Client: My target is a DUF4160 domain-containing protein from Enterobacterales, possibly just one domain of it, and my design is a 76-residue minibinder.

Target sequence: MPVILRLNGLKFFFYSNYGNPREPAHIHIRNAAGEAKFWTDGAVKVSRNDGFDTRTIRALTKMIEHNQTLFVEARNDYFS

Starting binder: IPEMTEEEKEEERRMNEEFRRMAEEIEKDPDLSPEEMNAKLERAAEKYPGASEVQMIKLIDVALAVMREFLRRKKQ

Predicted complex (target, then binder):
Amino acid sequence: MPVILRLNGLKFFFYSNYGNPREPAHIHIRNAAGEAKFWTDGAVKVSRNDGFDTRTIRALTKMIEHNQTLFVEARNDYFS
Amino acid sequence: IPEMTEEEKEEERRMNEEFRRMAEEIEKDPDLSPEEMNAKLERAAEKYPGASEVQMIKLIDVALAVMREFLRRKKQ
């Protein structure tokens, strides 16, 4: 489970799932409060939210949009 | 609809300024390694352990912007 960034209890990572090379680019965010998954292969869109409130999801969406290339490149570098 | 308290607004302002200053320090240090940069970001974030999730995400946004620019310069 490659971790791209860890800051103050928040962890940004992706799963290196075996047998799932066709899954679109994505990112997971996890802390003590919950975990969320976003698709990053086009417009940033929350796929799953377990425990984060609406304000937090909106902030995460904006942050991921600002740094979308970084997250996609980090995933691509891992699988290259 | 409740907004952030005055204390929360002031702390967010201080957090943003602290990270901006740190970003400037990182940009001025051409020999900083990615590991040293990440350690600086983590230390700055530790100063605000009571920050809300939204405030923490704003800090991460700044940290990622700094990291992205730093890595871009290393790849020249």

Where do they meet?

Consultant: The site combines the target's strand edge and loop at L5 to N8 with a helical stretch running from R55 through M63 to F71 and beyond. Binder helix 2 sits by the strand edge, while helix 3 lies against both parts. All structures and changes in binding here are computed, not measured. Each candidate is built on and compared with the reference, the best design so far.

Client: What do the swaps E42I and L64Y do?

Consultant: They are predicted to impair binding. E42, on helix 2, rests against target L7, and L64, on helix 3, nestles among target L5, M63, N67, L70 and F71. Tyrosine may be too large there, but the candidate has no reliable placement to confirm that.

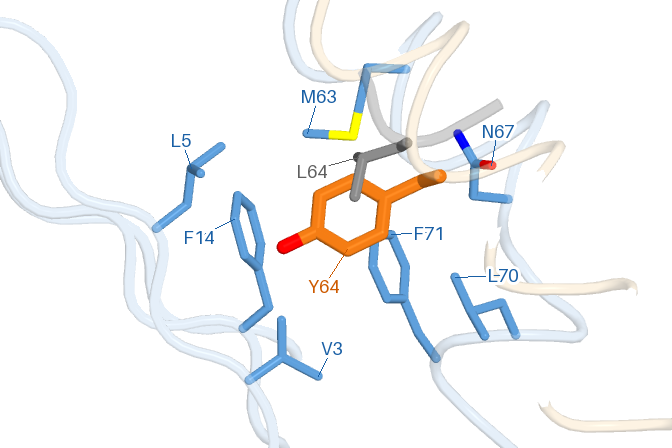
L64Y near target L5, M63, N67 and F71, with the old side chain gray, the new one orange and target residues blue. Each close-up shows one of several predicted models, with close polar atoms joined by dashes; only those that persist from model to model count as bonds in the text.

Client: And E42W with R68T?

Consultant: Predicted binding is reduced. R68, on helix 3, hydrogen-bonds to target N67 and the H66 backbone, which threonine probably cannot reach, and tryptophan may crowd target L7. The modelled complex is too uncertain to tell.

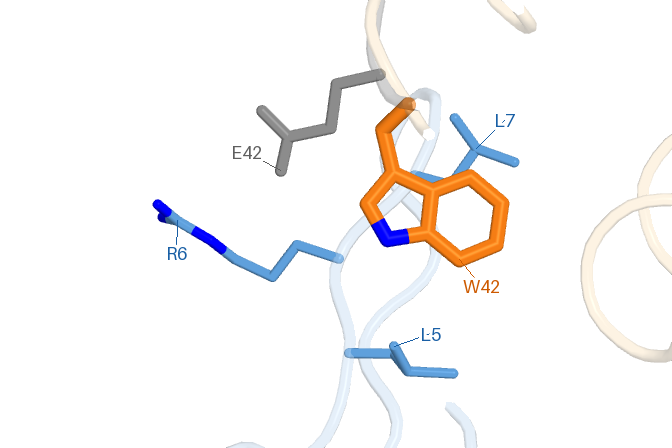
E42W beside target L5, R6 and L7.

Client: How about I57A and L64V?

Consultant: These are expected to hurt. I57, on helix 3, fits against target A59, L60 and M63. Shrinking both it and L64 plausibly leaves hydrophobic surfaces unfilled, though no dependable arrangement emerges.

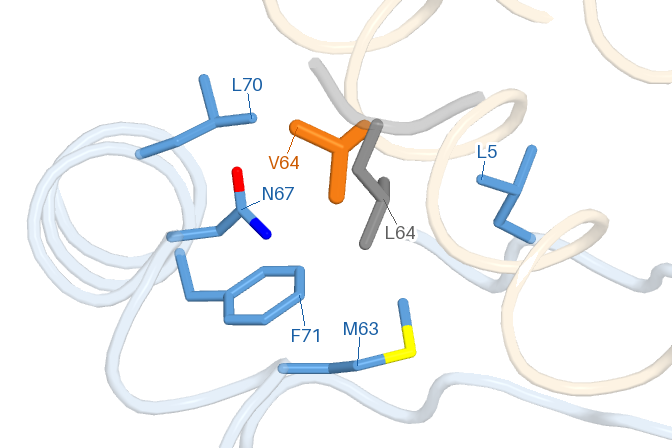
L64V among target L5, M63, L70 and F71.

Client: What about Y48L with I60R?

Consultant: The pair is predicted to be deleterious, and its docking is unresolved. Loop residue Y48 has no lasting target contact, whereas I60, on helix 3, touches target L7, L10, F12 and M63. Burying a charge in that oily patch is the likelier problem.

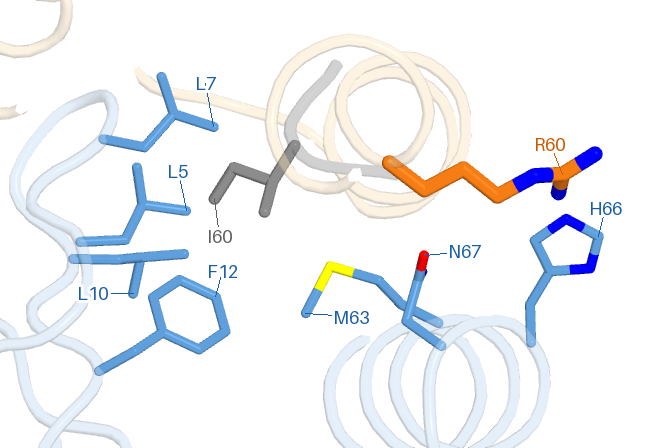
I60R near target L7, L10, F12 and M63.

Client: And E42N with A45L?

Consultant: Predicted binding is greatly improved, and this becomes the reference. N42 keeps the contact with target L7 and adds hydrogen bonds to the backbone of target R6 and N8. Its amide can donate as well as accept, which may suit an exposed strand edge better than glutamate. L45, also on helix 2, reaches target N8 in addition to L7, and binder L64 picks up target L7 and F12. Neither swap can be credited alone.

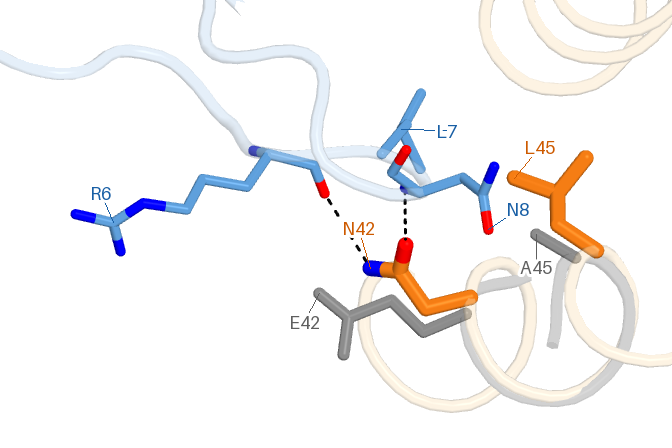
E42N and A45L along target R6, L7 and N8.

Client: What happens with A63M and A65S?

Consultant: They are predicted to weaken binding. On helix 3, methionine settles against target L7, which alanine only grazed, while position 65 still just brushes target N67. However, binder L45 and M56 lose target N8, and E53 loses its hydrogen bond to target T56, suggesting a disturbed fit.

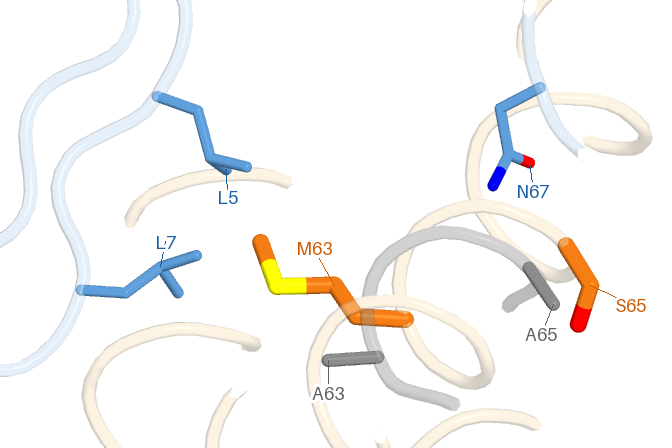
A63M and A65S near target L5, L7 and N67.

Client: How do D61L and K75R fare?

Consultant: They are expected to hurt badly, and the binder shifts position. D61, on helix 3, hydrogen-bonds to target H66 and N67; leucine cannot, and finds no stable contact. Farther along, K75's salt bridge to target E73 fades to a glancing touch with arginine. Losing both polar anchors may explain the movement.

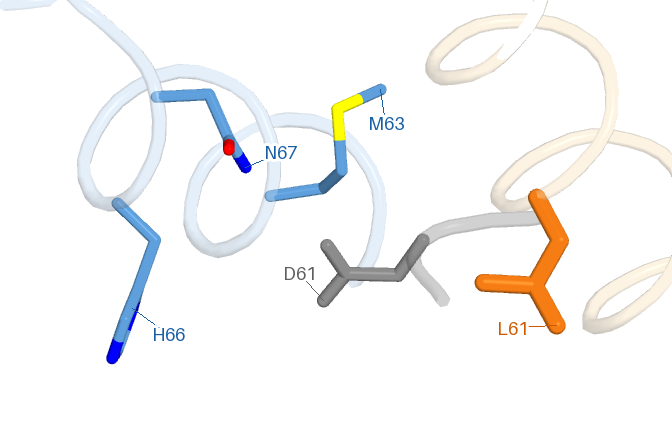
D61L facing target M63, H66 and N67.

Client: And L41G with D61S?

Consultant: Predicted binding is sharply reduced, with no trustworthy placement. Serine may be too short to bridge target H66 and N67. L41 only skims target L7, but glycine could destabilize helix 2.

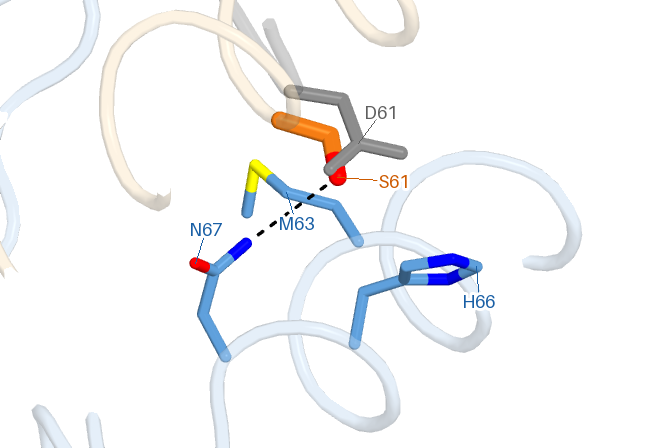
D61S beside target M63, H66 and N67.

Client: What about N42Y and L64S?

Consultant: This candidate is predicted to be strongly deleterious. Its geometry is uncertain, but tyrosine presumably forfeits N42's bonds to the target backbone, while small, polar serine cannot fill the space L64 occupies among target L5, L7, F12 and M63.

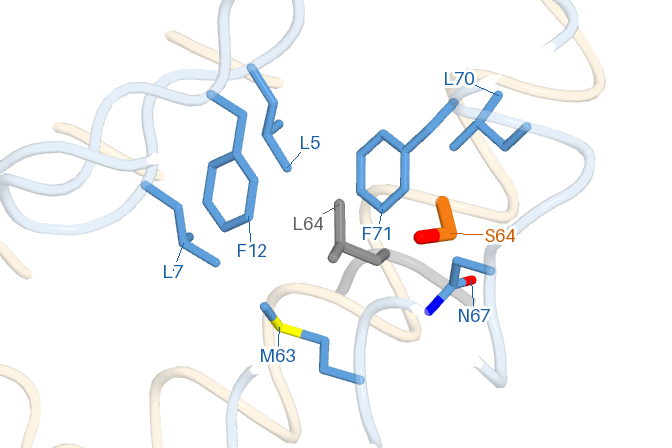
L64S among target L5, L7, F12 and M63.

Client: And E53Q with M56V?

Consultant: These swaps, early in helix 3, are predicted to impair binding. Glutamine keeps the hydrogen bond to target T56 and touches F52, but drops the bond to target N31. Valine still meets target N8, while binder L64 loses target L7 and F12. Those losses may be the cost.

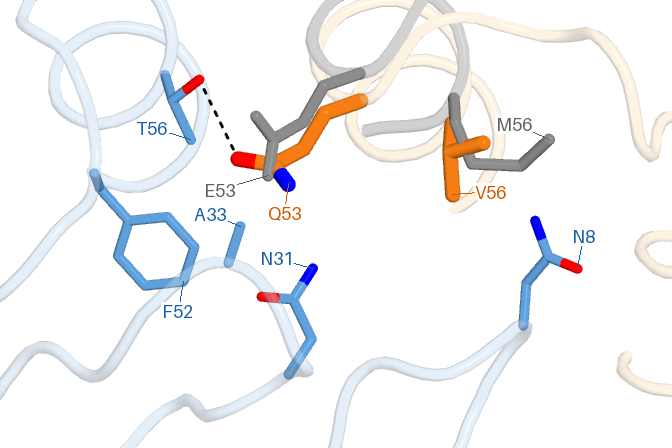
E53Q and M56V near target N8, N31, F52 and T56.

Client: What do I1Q and I60T do?

Consultant: They are predicted to strengthen binding, so both enter the reference. T60 gives up target L10 and F12 but retains L7 and M63, and adds a hydrogen bond to target N8. Threonine's methyl and hydroxyl may suit this boundary between oily and polar surfaces. The gain comes despite binder L45 losing target L7 and E53 losing target N31. Position 1, in a loop, only grazes the target around R55 either way, but it may contribute too.

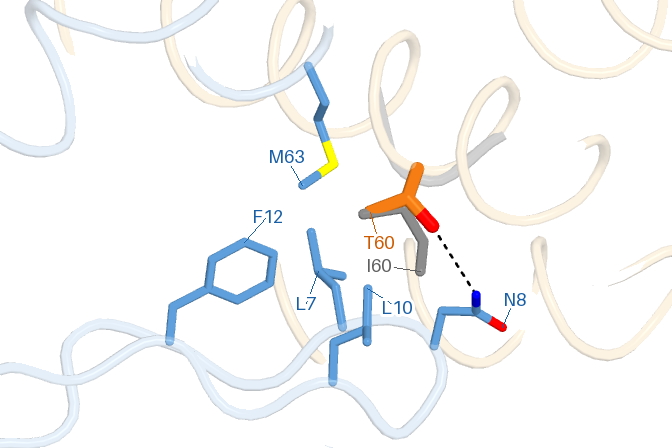
I60T near target L7, N8, L10, F12 and M63.

Client: How about I57Y and R68L?

Consultant: Predicted binding is much reduced. Tyrosine keeps target A59 and M63 but misses L60, and nearby binder residues V54, M56 and T60 each shed a contact, perhaps because the ring fits poorly. L68 gains hydrophobic neighbours in target L5 and F71 but cannot hydrogen-bond to N67 as arginine does.

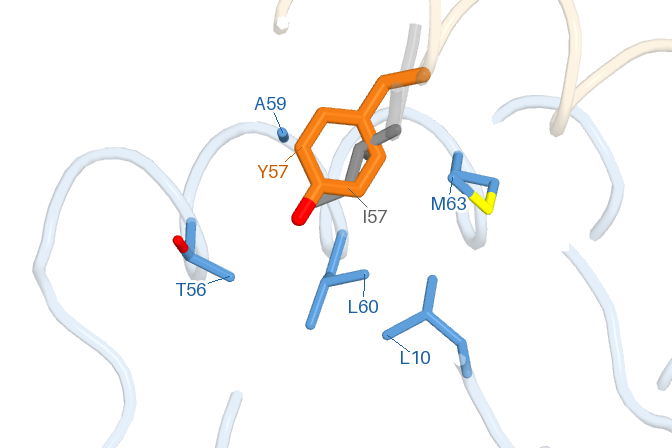
I57Y against target A59, L60 and M63.

Client: And N38V with N42I?

Consultant: They are expected to hurt severely, and the binder cannot be placed with confidence. Both helix 2 asparagines bond to the target backbone, N38 at R6 and N42 at R6 and N8. Hydrocarbon side chains would probably leave those backbone groups without partners.

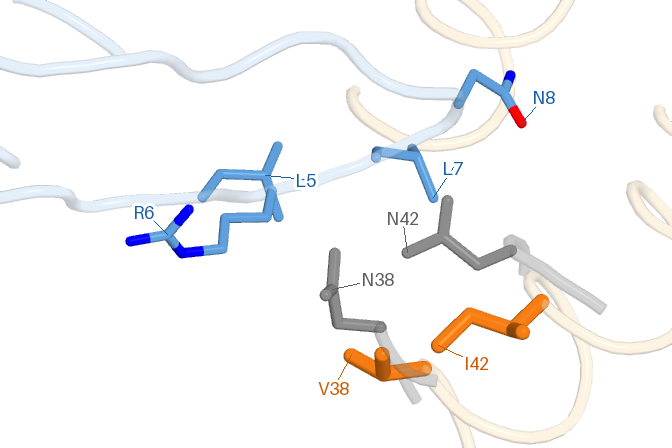
N38V and N42I along target L5, R6, L7 and N8.

Client: What of D61Q and A63Y?

Consultant: The pair is predicted to weaken binding greatly. Glutamine lies against target K62, M63 and H66 without aspartate's hydrogen bonds, so polarity alone seems insufficient. Tyrosine finds no consistent partner, and binder T60 loses its bond to target N8.

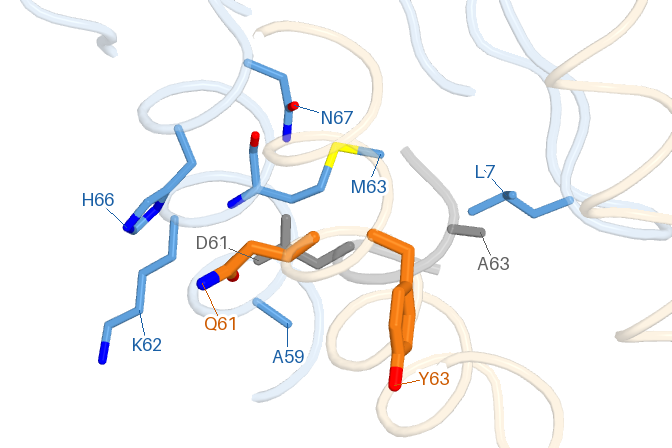
D61Q and A63Y near target L7, K62, M63, H66 and N67.

Client: And N38D with M56H?

Consultant: They are predicted to be highly deleterious. Histidine forms hydrogen bonds to target N8, where methionine simply rests, but D38 loses the backbone bond to target R6. Aspartate lacks asparagine's donor group, which may matter, though with other contacts gained, the size of the drop is not well explained.

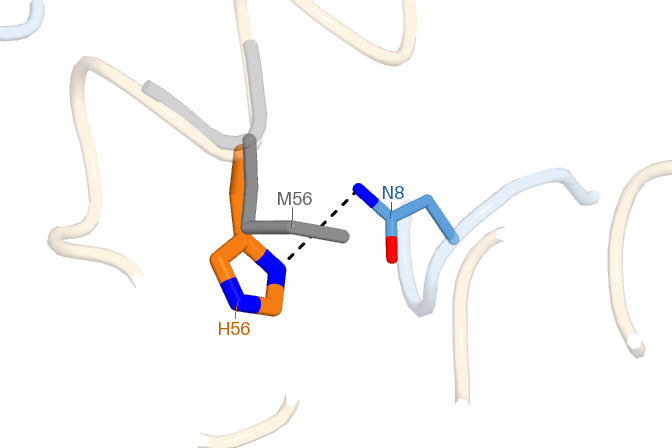
M56H beside target N8.

Client: What about N38E and R68S?

Consultant: These are predicted to be beneficial, and the reference takes both. E38 bonds to the backbone of target R6 and also lies against target L5 and R6. Since glutamate is no donor either, reach may be what distinguishes it from aspartate. S68 still touches target L70 but gives up the bond to N67, which now pairs with the backbone of binder A65. L64 also gains target F71. The two swaps' shares cannot be separated.

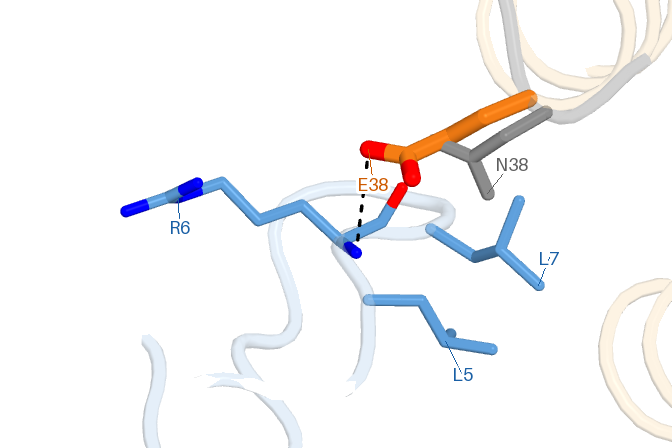
N38E along target L5, R6 and L7.

Client: How do Q1Y and V54S fare?

Consultant: Predicted binding is greatly reduced. Both positions stay against target R55, and serine, on helix 3, even adds a hydrogen bond to it. But binder I57 loses target M63 and A65 loses target N67, so the helix may sit less well.

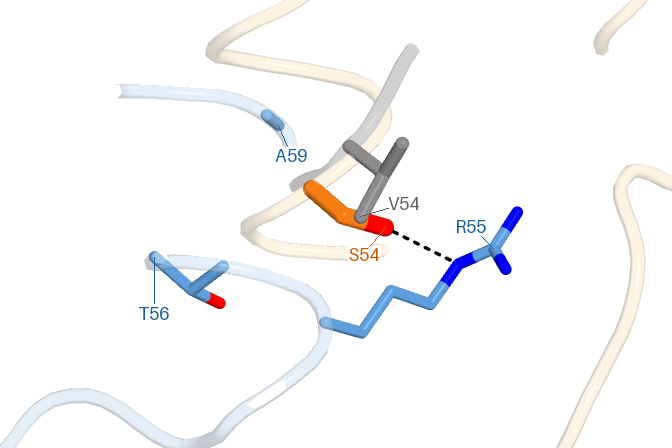
V54S near target R55, T56 and A59.

Client: And Q1F with E53I?

Consultant: They are expected to hurt. Phenylalanine loses Q1's contact with target R55, and isoleucine touches target T56 without glutamate's hydrogen bond. This end of the site may prefer polar partners at these two positions.

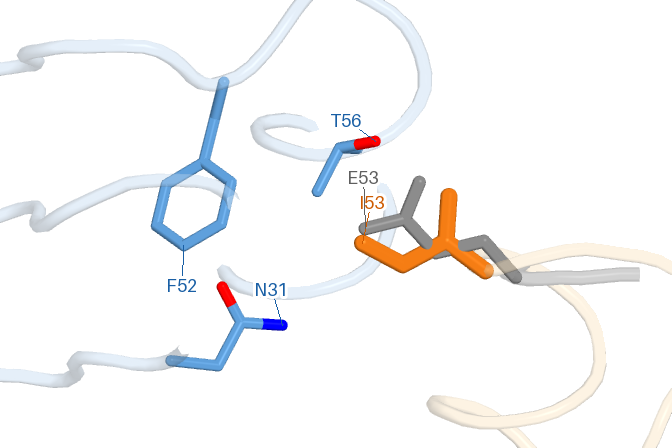
E53I near target N31, F52 and T56.

Client: Which design comes out best overall?

Consultant: The one carrying I1Q, N38E, E42N, A45L, I60T and R68S. Its predicted binding is far better than the starting design's, and its interface is modelled with confidence.

Final binder: QPEMTEEEKEEERRMNEEFRRMAEEIEKDPDLSPEEMEAKLNRALEKYPGASEVQMIKLTDVALAVMSEFLRRKKQ

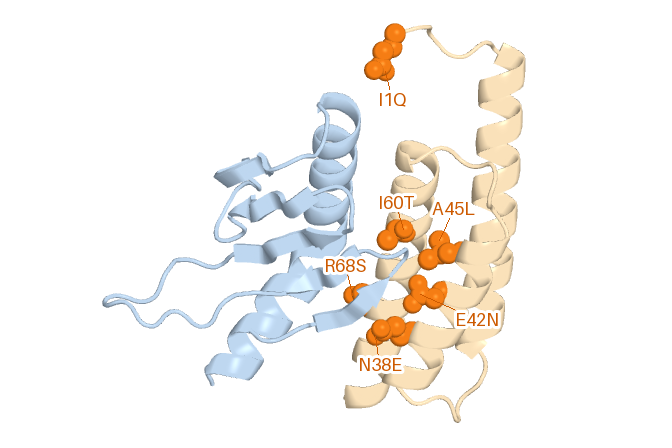
The whole final complex, with the target pale blue, the binder pale orange and side chains that differ from the start as orange spheres.

Client: So what does this target want from a binder?

Consultant: Because the swaps come in pairs, single-position preferences are inferences. On helix 2, the predictions favor side chains that can hydrogen-bond to the target's strand edge, glutamate at 38 and asparagine at 42, accompanied by leucine at 45. On helix 3, they favor medium-sized aliphatic residues, I57 and L64, on the hydrophobic surface around target M63, with V54 and M56 nearby. Polar anchors complete the fit: E53 to target T56, T60 to target N8, and D61 to target H66 and N67. K75 supplies a salt bridge, ultimately to target D77, while glutamine at 1 and serine at 68 are accommodated.

The predictions disfavor hydrophobic replacements at 38 and 42, smaller or aromatic residues at 57 and 64, arginine at 60, and leucine, serine or glutamine at 61. They also caution against valuing an added contact when the same candidate loses established ones elsewhere.